Mutating a nanobody against SRP19

The target is signal recognition particle 19 kDa protein (SRP19) from Methanobrevibacter.

Target sequence: MSRIVWPVYIDSTKSRKEGRKISKEFAVKTPKLSEIIRSARKLNFNPIIEENKSFPGSWYEYSGRVLIDNGDLKKNEALINISKTISSLRNK

Starting nanobody, numbered sequentially: EVQLLESGGGLVQPGGSLRLSCAASGFTSSNAEMSWVRQAPGKGPEWVSGISWDGRNTYYADSVKGRFTISRDNSKNTLYLQMNSLRAEDTAVYYCARYEPIGGDEWDVKYYRGQGTLVTVSS

Predicted starting complex, target first:
Amino acid sequence: MSRIVWPVYIDSTKSRKEGRKISKEFAVKTPKLSEIIRSARKLNFNPIIEENKSFPGSWYEYSGRVLIDNGDLKKNEALINISKTISSLRNK
Amino acid sequence: EVQLLESGGGLVQPGGSLRLSCAASGFTSSNAEMSWVRQAPGKGPEWVSGISWDGRNTYYADSVKGRFTISRDNSKNTLYLQMNSLRAEDTAVYYCARYEPIGGDEWDVKYYRGQGTLVTVSS
Repeated sequence: MSRIVWPVYIDSTKSRKEGRKISKEFAVKTPKLSEIIRSARKLNFNPIIEENKSFPGSWYEYSGRVLIDNGDLKKNEALINISKTISSLRNK
Repeated sequence: EVQLLESGGGLVQPGGSLRLSCAASGFTSSNAEMSWVRQAPGKGPEWVSGISWDGRNTYYADSVKGRFTISRDNSKNTLYLQMNSLRAEDTAVYYCARYEPIGGDEWDVKYYRGQGTLVTVSS
């Protein structure tokens, strides 16, 4: 099953109404598209970057998005894994 | 049951133009978001361009912006890519892709990709 990952889904600076899909505790501050694709590659999610797209309802940001293939992982598991991998990469 | 069939690939000289088509059939929904993805020899897939279900919004990778134009004709269930000012680095197999939403959650999709059409840009 394929998933579309918008940066807002894992952004700790955004509310759930704004689009965050995981709890703030597991999210990361202001994730960049480049961090998401690097993390998805490390997780073997075979990511494809889709540049210059805006999240629906976010008329002020052109964040892009990433298409992933996360196999049998549930949606929140995949997002949390990406978020944790970004945190790990930032703390090296 | 469902099918995406690309056509229009071929050999073209640098600076030339080519128009790709993708015929969609067997899908139960009327319209869905679609895109073109290309894969050069020895490289991973690269998203090129996308278009909303109603054709109102179009998106382009920086590498093709200004040279390629995506469009669709929903009455014919057909997606197009007009490629102008072609360069050697545009050589790839071009795939039509379609994103079918699952339920009401926009981030879960069934991703469909055709078999591709080869575009070779060479002197």

All structures and outcomes here are computer predictions, with nothing measured in a lab.

Step 1 takes the starting nanobody as the template and makes E33N in CDR1 and D108G in CDR3. Glu33 forms salt bridges with target Lys53 and Arg65, and Asp108 with target Arg3 and Lys75. The variant is predicted to be a far weaker binder, and it has no reliable placement on the target. Losing acids that face basic residues is a likely cause, though the mutations can't be judged separately.

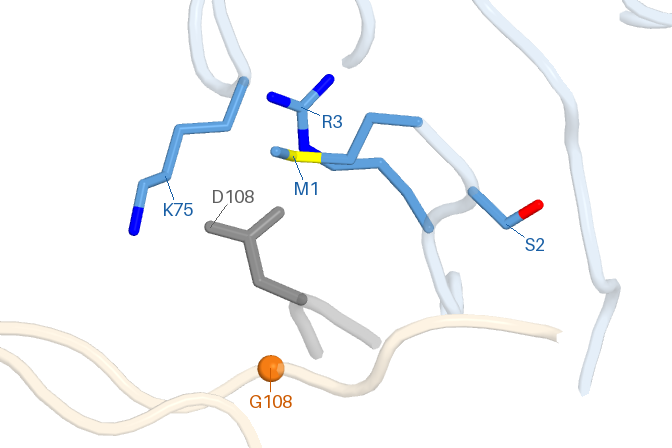
D108G overlaid on the template's pose near target Arg3 and Lys75, with the old side chain gray, the new one orange and the target blue. In every panel, a dashed line is a polar contact in that particular model; some don't hold up in repeat predictions, and the text doesn't count them.

Step 2 tries D105M and Y111T in CDR3, where Asp105 pairs with target Lys75 and Tyr111 rests against target Leu67. In the prediction, these mutations appear unfavorable to binding. Met105 finds no lasting partner, and Thr111 only grazes target Ser2 and Leu67. Methionine cannot form a salt bridge, and threonine is probably too short to replace the ring.

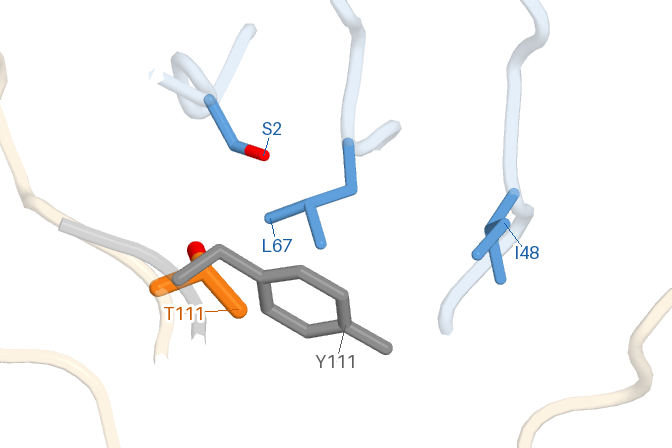
Y111T beside target Ser2, Ile48 and Leu67.

Step 3 combines Y59I with D105Y. Tyr59, in CDR2, lies against target Lys53, and Asp105 bridges to target Lys75. Predicted binding is reduced. Ile59 touches target Asn52 and Lys53, but Tyr105 holds no steady contact. Binder Val109 also loses its hold on target Ser2, and binder Asp108 its packing against target Arg3, suggesting that CDR3 has shifted.

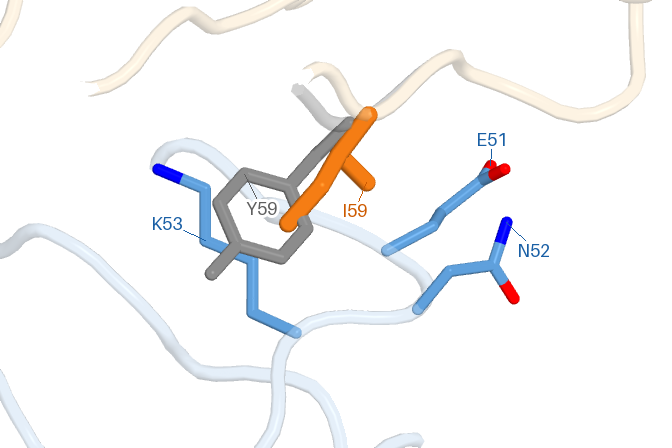
Y59I beside target Glu51, Asn52 and Lys53.

Step 4 makes W107Y and V109L in CDR3. Trp107 sits among target Arg3, Tyr9, Lys75 and Leu79, and Val109 against target Ser2 and Ile4. Their backbones hydrogen-bond to those of target Ile4 and Ser2, respectively, like paired strands. This variant is modelled as much the weaker binder. Its position is uncertain, so contacts can't show which mutation is responsible.

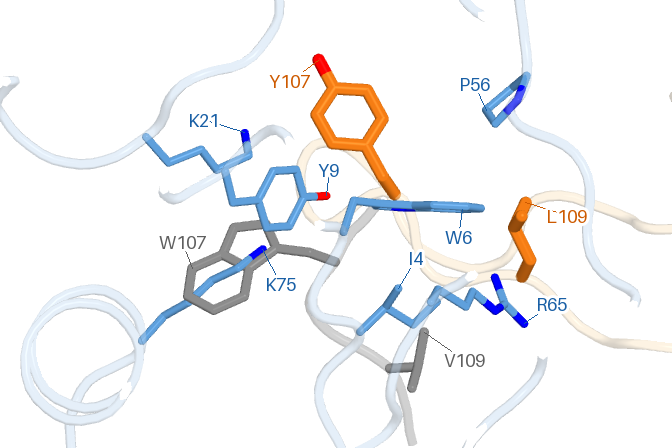
W107Y and V109L with target Ile4, Tyr9 and Lys75.

Step 5 pairs E33G with S52N. Glu33 reaches target Lys53 and Arg65, while Ser52, in CDR2, has no regular partner. Together they seem strongly unfavorable to predicted binding, and no dependable complex emerges. Glycine gives up the salt bridges and may loosen CDR1, although Asn52 could contribute.

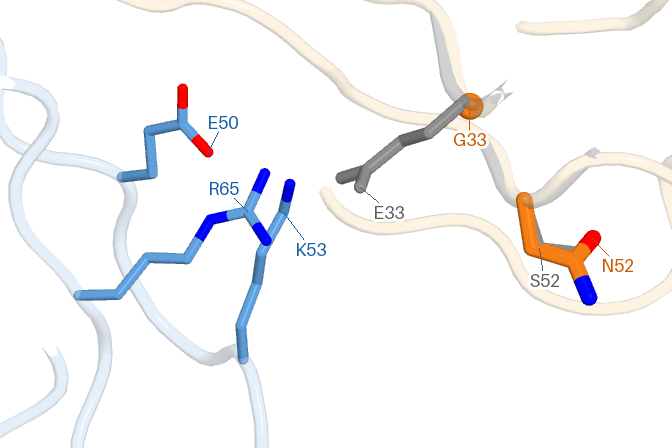
E33G and S52N overlaid on the template's pose near target Glu50, Lys53 and Arg65.

Step 6 tests E106I with V109L. Glu106 skims target Ile4, Tyr9, Phe55 and Pro56, and Val109 lies along target Ser2 and Ile4. Computed binding drops sharply, leaving no trustworthy contacts. Leu109 is shared with step 4, so it is a suspect: it lacks the beta branching that suits valine to an extended strand.

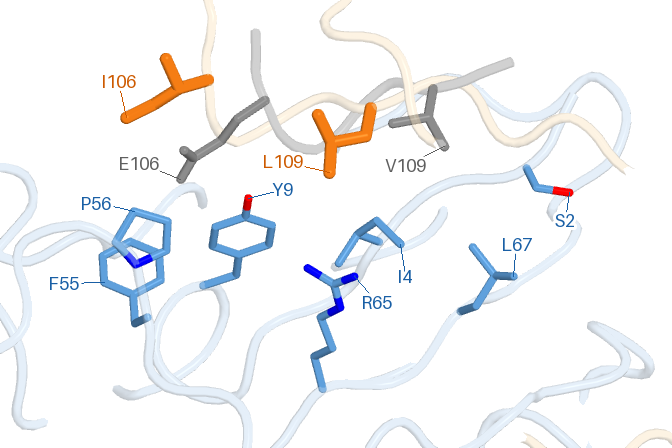
V109L and E106I with target Ser2, Ile4, Tyr9 and Leu67.

Step 7 introduces Y99H and D108G. Tyr99, in CDR3, hydrogen-bonds to target Glu50 and leans on target Leu67, while Asp108 pairs with target Arg3 and Lys75. The variant is expected to bind far more weakly, and its placement is unresolved. The parallel with step 1 points toward Gly108, without clearing the shorter histidine.

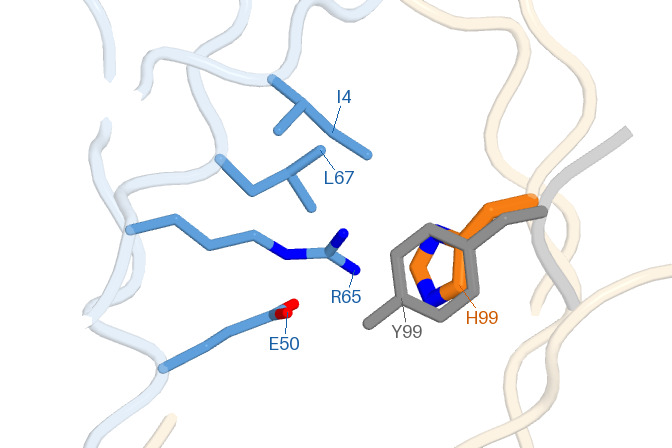
Y99H overlaid on the template's pose near target Glu50 and Leu67.

Step 8 makes E106Y and V109P, replacing the glutamate that skims target Ile4 and the valine bonded to target Ser2. The pair looks highly unfavorable to modelled binding. No convincing arrangement is found. Proline has no backbone NH and fits strands poorly, so it may break the pairing.

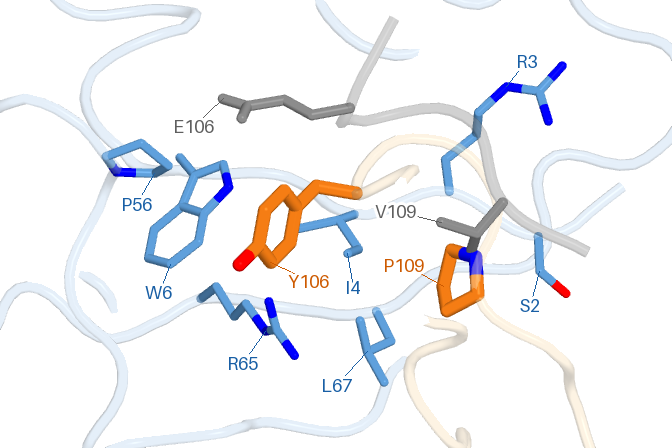
V109P and E106Y with target Ser2, Arg3 and Ile4.

Step 9 combines E106M with W107Y. Glu106 only brushes the target, whereas Trp107 nestles among target Arg3, Tyr9, Lys75 and Leu79. Predicted binding is enhanced, and this becomes the template. Met106 packs against target Ile4. Tyr107 keeps the tryptophan's partners, adds target Lys21 and hydrogen-bonds to the backbone of target Lys75. Binder Asp108 trades packing against target Arg3 for Met1, and both it and binder Asp105 lose their salt bridges to Lys75. The gains apparently outweigh that cost. Since Tyr107 is tolerated here, Leu109 looks the likelier problem in step 4.

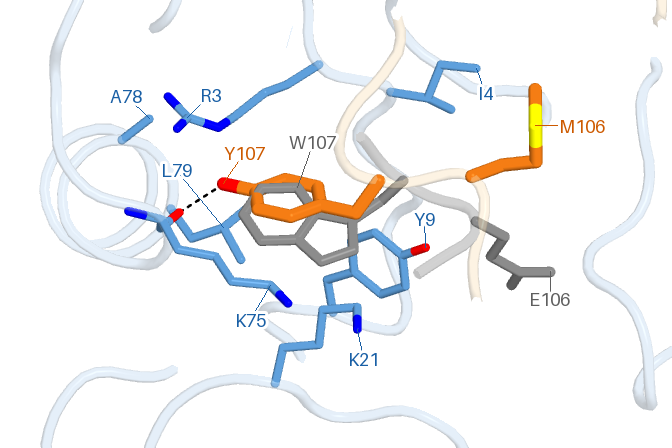
W107Y and E106M with target Ile4, Tyr9, Lys21 and Lys75.

Step 10 makes Y107M and V109I. Tyr107 holds that new hydrogen bond to target Lys75, and Val109 touches target Ser2 and Ile4. The variant is predicted to be the stronger binder and takes over as the template. Met107 loses the bond to Lys75 but keeps the packing partners, Ile109 additionally reaches target Leu67, and both preserve the backbone pairing. Binder Asp105 and Asp108 regain their salt bridges to Lys75, while binder Tyr99 leaves Leu67. Plausibly, isoleucine adds hydrophobic surface while staying beta-branched, and flexible methionine lets the nearby charges settle.

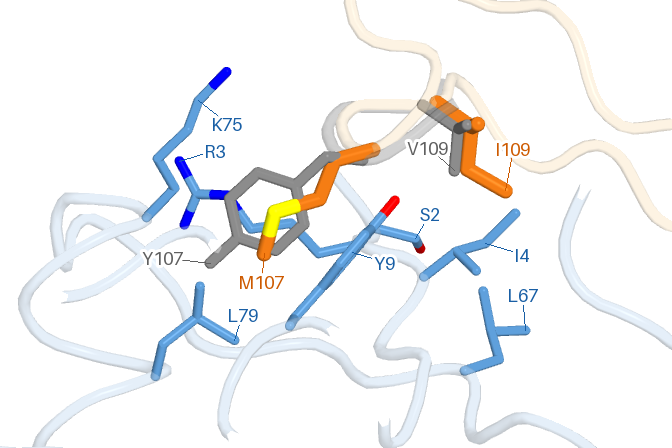
Y107M and V109I with target Ile4, Tyr9, Leu67 and Leu79.

Step 11 tries D108Y and I109Y. Asp108 touches target Met1 and bridges to Arg3 and Lys75, and Ile109 fits against target Ser2, Ile4 and Leu67. The mutations appear very unfavorable to computed binding, with no clear docking position. The charge is gone, and a ring may be too bulky at position 109.

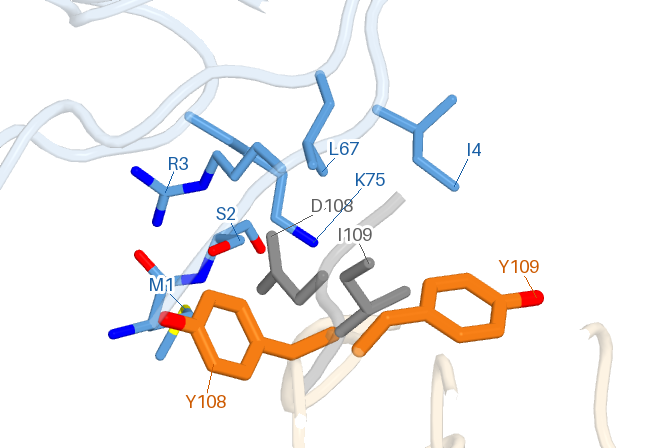
I109Y and D108Y overlaid on the template's pose near target Arg3, Ile4, Leu67 and Lys75.

Step 12 makes I102V and M107A in CDR3. Ile102 contacts target Met1, and Met107 lies among target Arg3, Tyr9, Lys21, Lys75 and Leu79. Predicted binding is greatly reduced, and the complex is poorly defined. Alanine probably leaves the methionine's space empty, though trimming Ile102 may also matter.

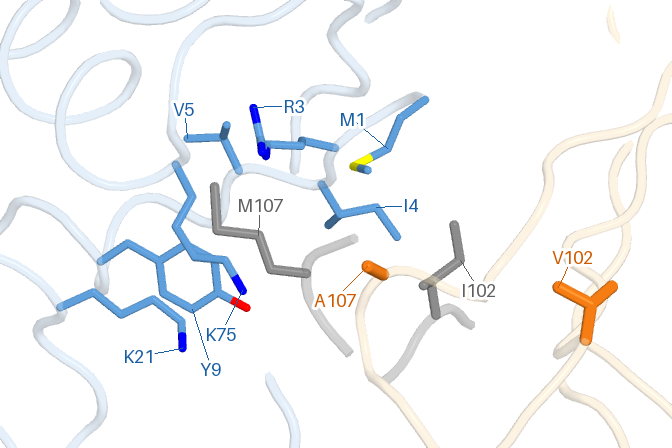
M107A and I102V overlaid on the template's pose near target Met1, Tyr9 and Lys75.

Step 13 pairs M107Y with D108R, at residues that both touch target Arg3 and Lys75. The variant is modelled as a far weaker binder and can't be placed with confidence. Tyr107 was accepted in step 9, so the likelier cause is arginine facing positive charges.

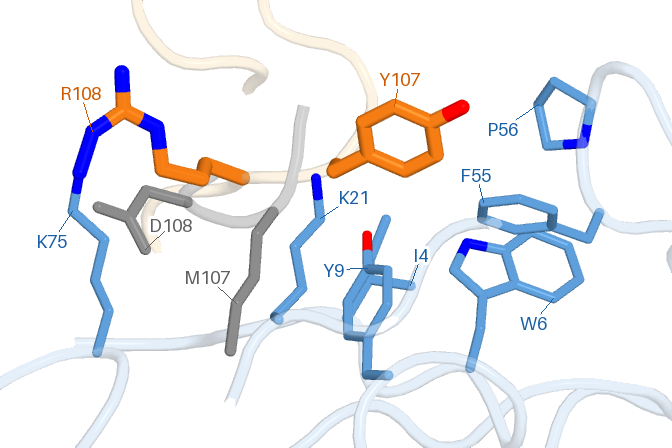
M107Y and D108R with target Tyr9, Lys21 and Lys75.

Step 14 tests Y59A and D108W, changing the ring against target Lys53 and the acid by target Arg3 and Lys75. They seem severely unfavorable to predicted binding. There are no reliable contacts to inspect, but lost packing and lost salt bridges could both play a part.

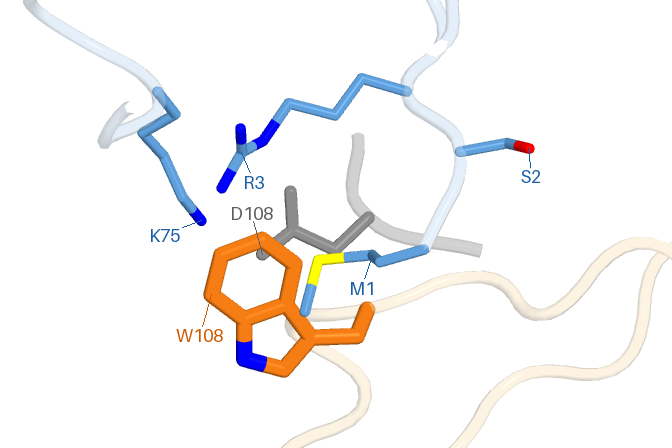
D108W overlaid on the template's pose near target Met1, Arg3 and Lys75.

Step 15 makes M106L and D108S. In this template Met106 only grazes target Ile4, while Asp108 pairs with target Arg3 and Lys75. Expected binding falls steeply, with no settled geometry. Even a small polar replacement appears insufficient at position 108, which suggests that charge matters, although Leu106 is untested alone.

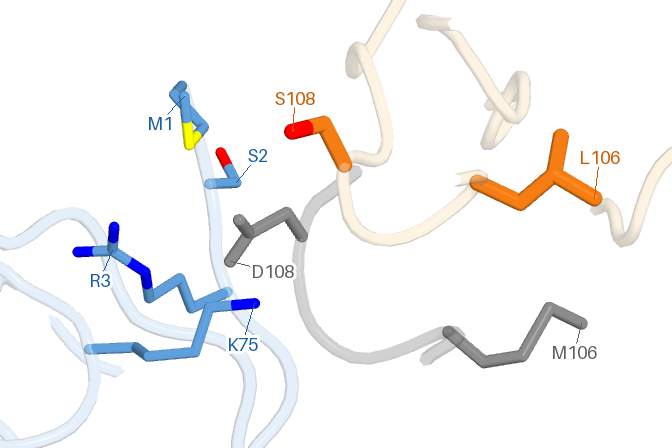
D108S and M106L overlaid on the template's pose near target Arg3 and Lys75.

Step 16 introduces E33D and Y59D. Both old residues contact target Lys53, and Glu33 also bridges to target Arg65, close to target Glu50. This variant is computed to bind much more weakly, and its orientation is uncertain. Asp33 may be too short for the bridges, while Asp59 removes a ring and adds negative charge near an acidic stretch of the target.

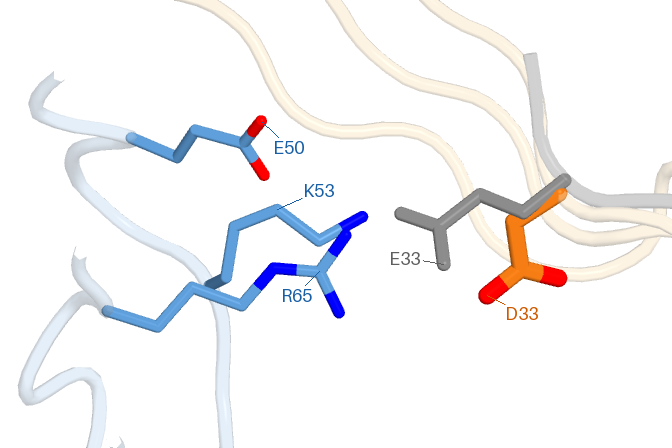
E33D with target Glu50, Lys53 and Arg65.

Step 17 combines M107W with I109P, at the residues whose backbones pair with target Ile4 and Ser2. The combination appears strongly unfavorable to modelled binding and gives no credible complex. Tryptophan fitted in the starting design, so proline is the more likely cause, as in step 8.

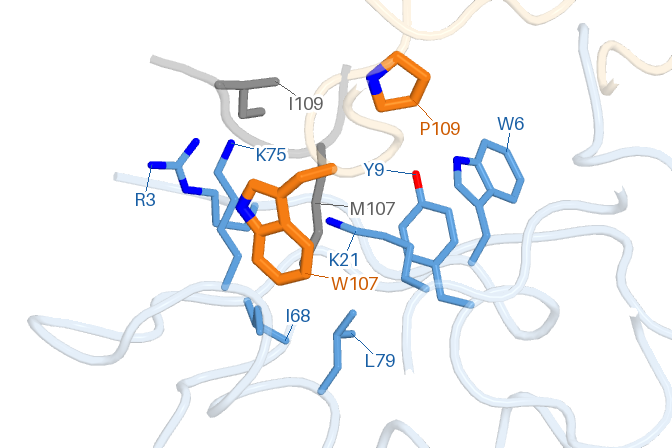
M107W and I109P with target Arg3, Tyr9, Lys75 and Leu79.

The best design is the template from step 10. It carries E106M, W107M and V109I and is predicted to bind far better than the start, with moderate confidence in the modelled interface.

Final sequence: EVQLLESGGGLVQPGGSLRLSCAASGFTSSNAEMSWVRQAPGKGPEWVSGISWDGRNTYYADSVKGRFTISRDNSKNTLYLQMNSLRAEDTAVYYCARYEPIGGDMMDIKYYRGQGTLVTVSS

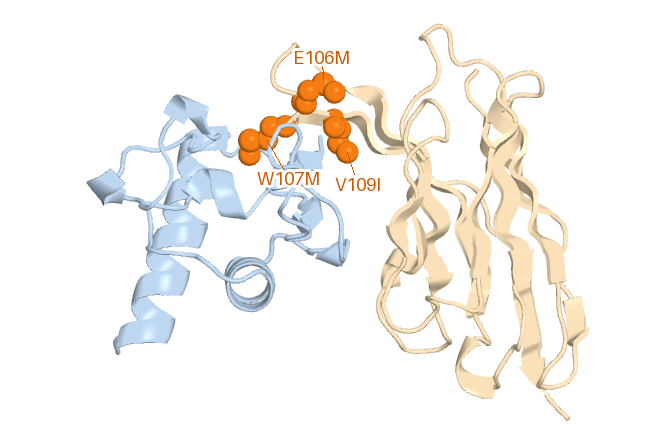
The final complex, with the target pale blue, the binder pale orange and the side chains from E106M, W107M and V109I as orange spheres.

The predictions favor a CDR3 whose backbone pairs with target Ser2 and Ile4. Since mutations always came in pairs, individual preferences are inferences. Binder position 107 suits a sizeable hydrophobic side chain, methionine in the best design, against target Tyr9 and Leu79. Position 109 suits a beta-branched one, with isoleucine reaching target Leu67. Aspartates at 105 and 108 complement the target's basic patch of Arg3, Lys21 and Lys75, while methionine at 106 is accepted but makes little contact.

Elsewhere, the predictions favor keeping binder Glu33 for target Lys53 and Arg65, and binder Tyr59, Tyr99 and Tyr111 for packing. Framework residues Pro45, Trp47, Tyr60 and Asp62 also contact the target but were never varied. The changes to avoid are removing the acid at 33, 105 or 108, shrinking 107 to alanine, and putting leucine, tyrosine or proline at 109.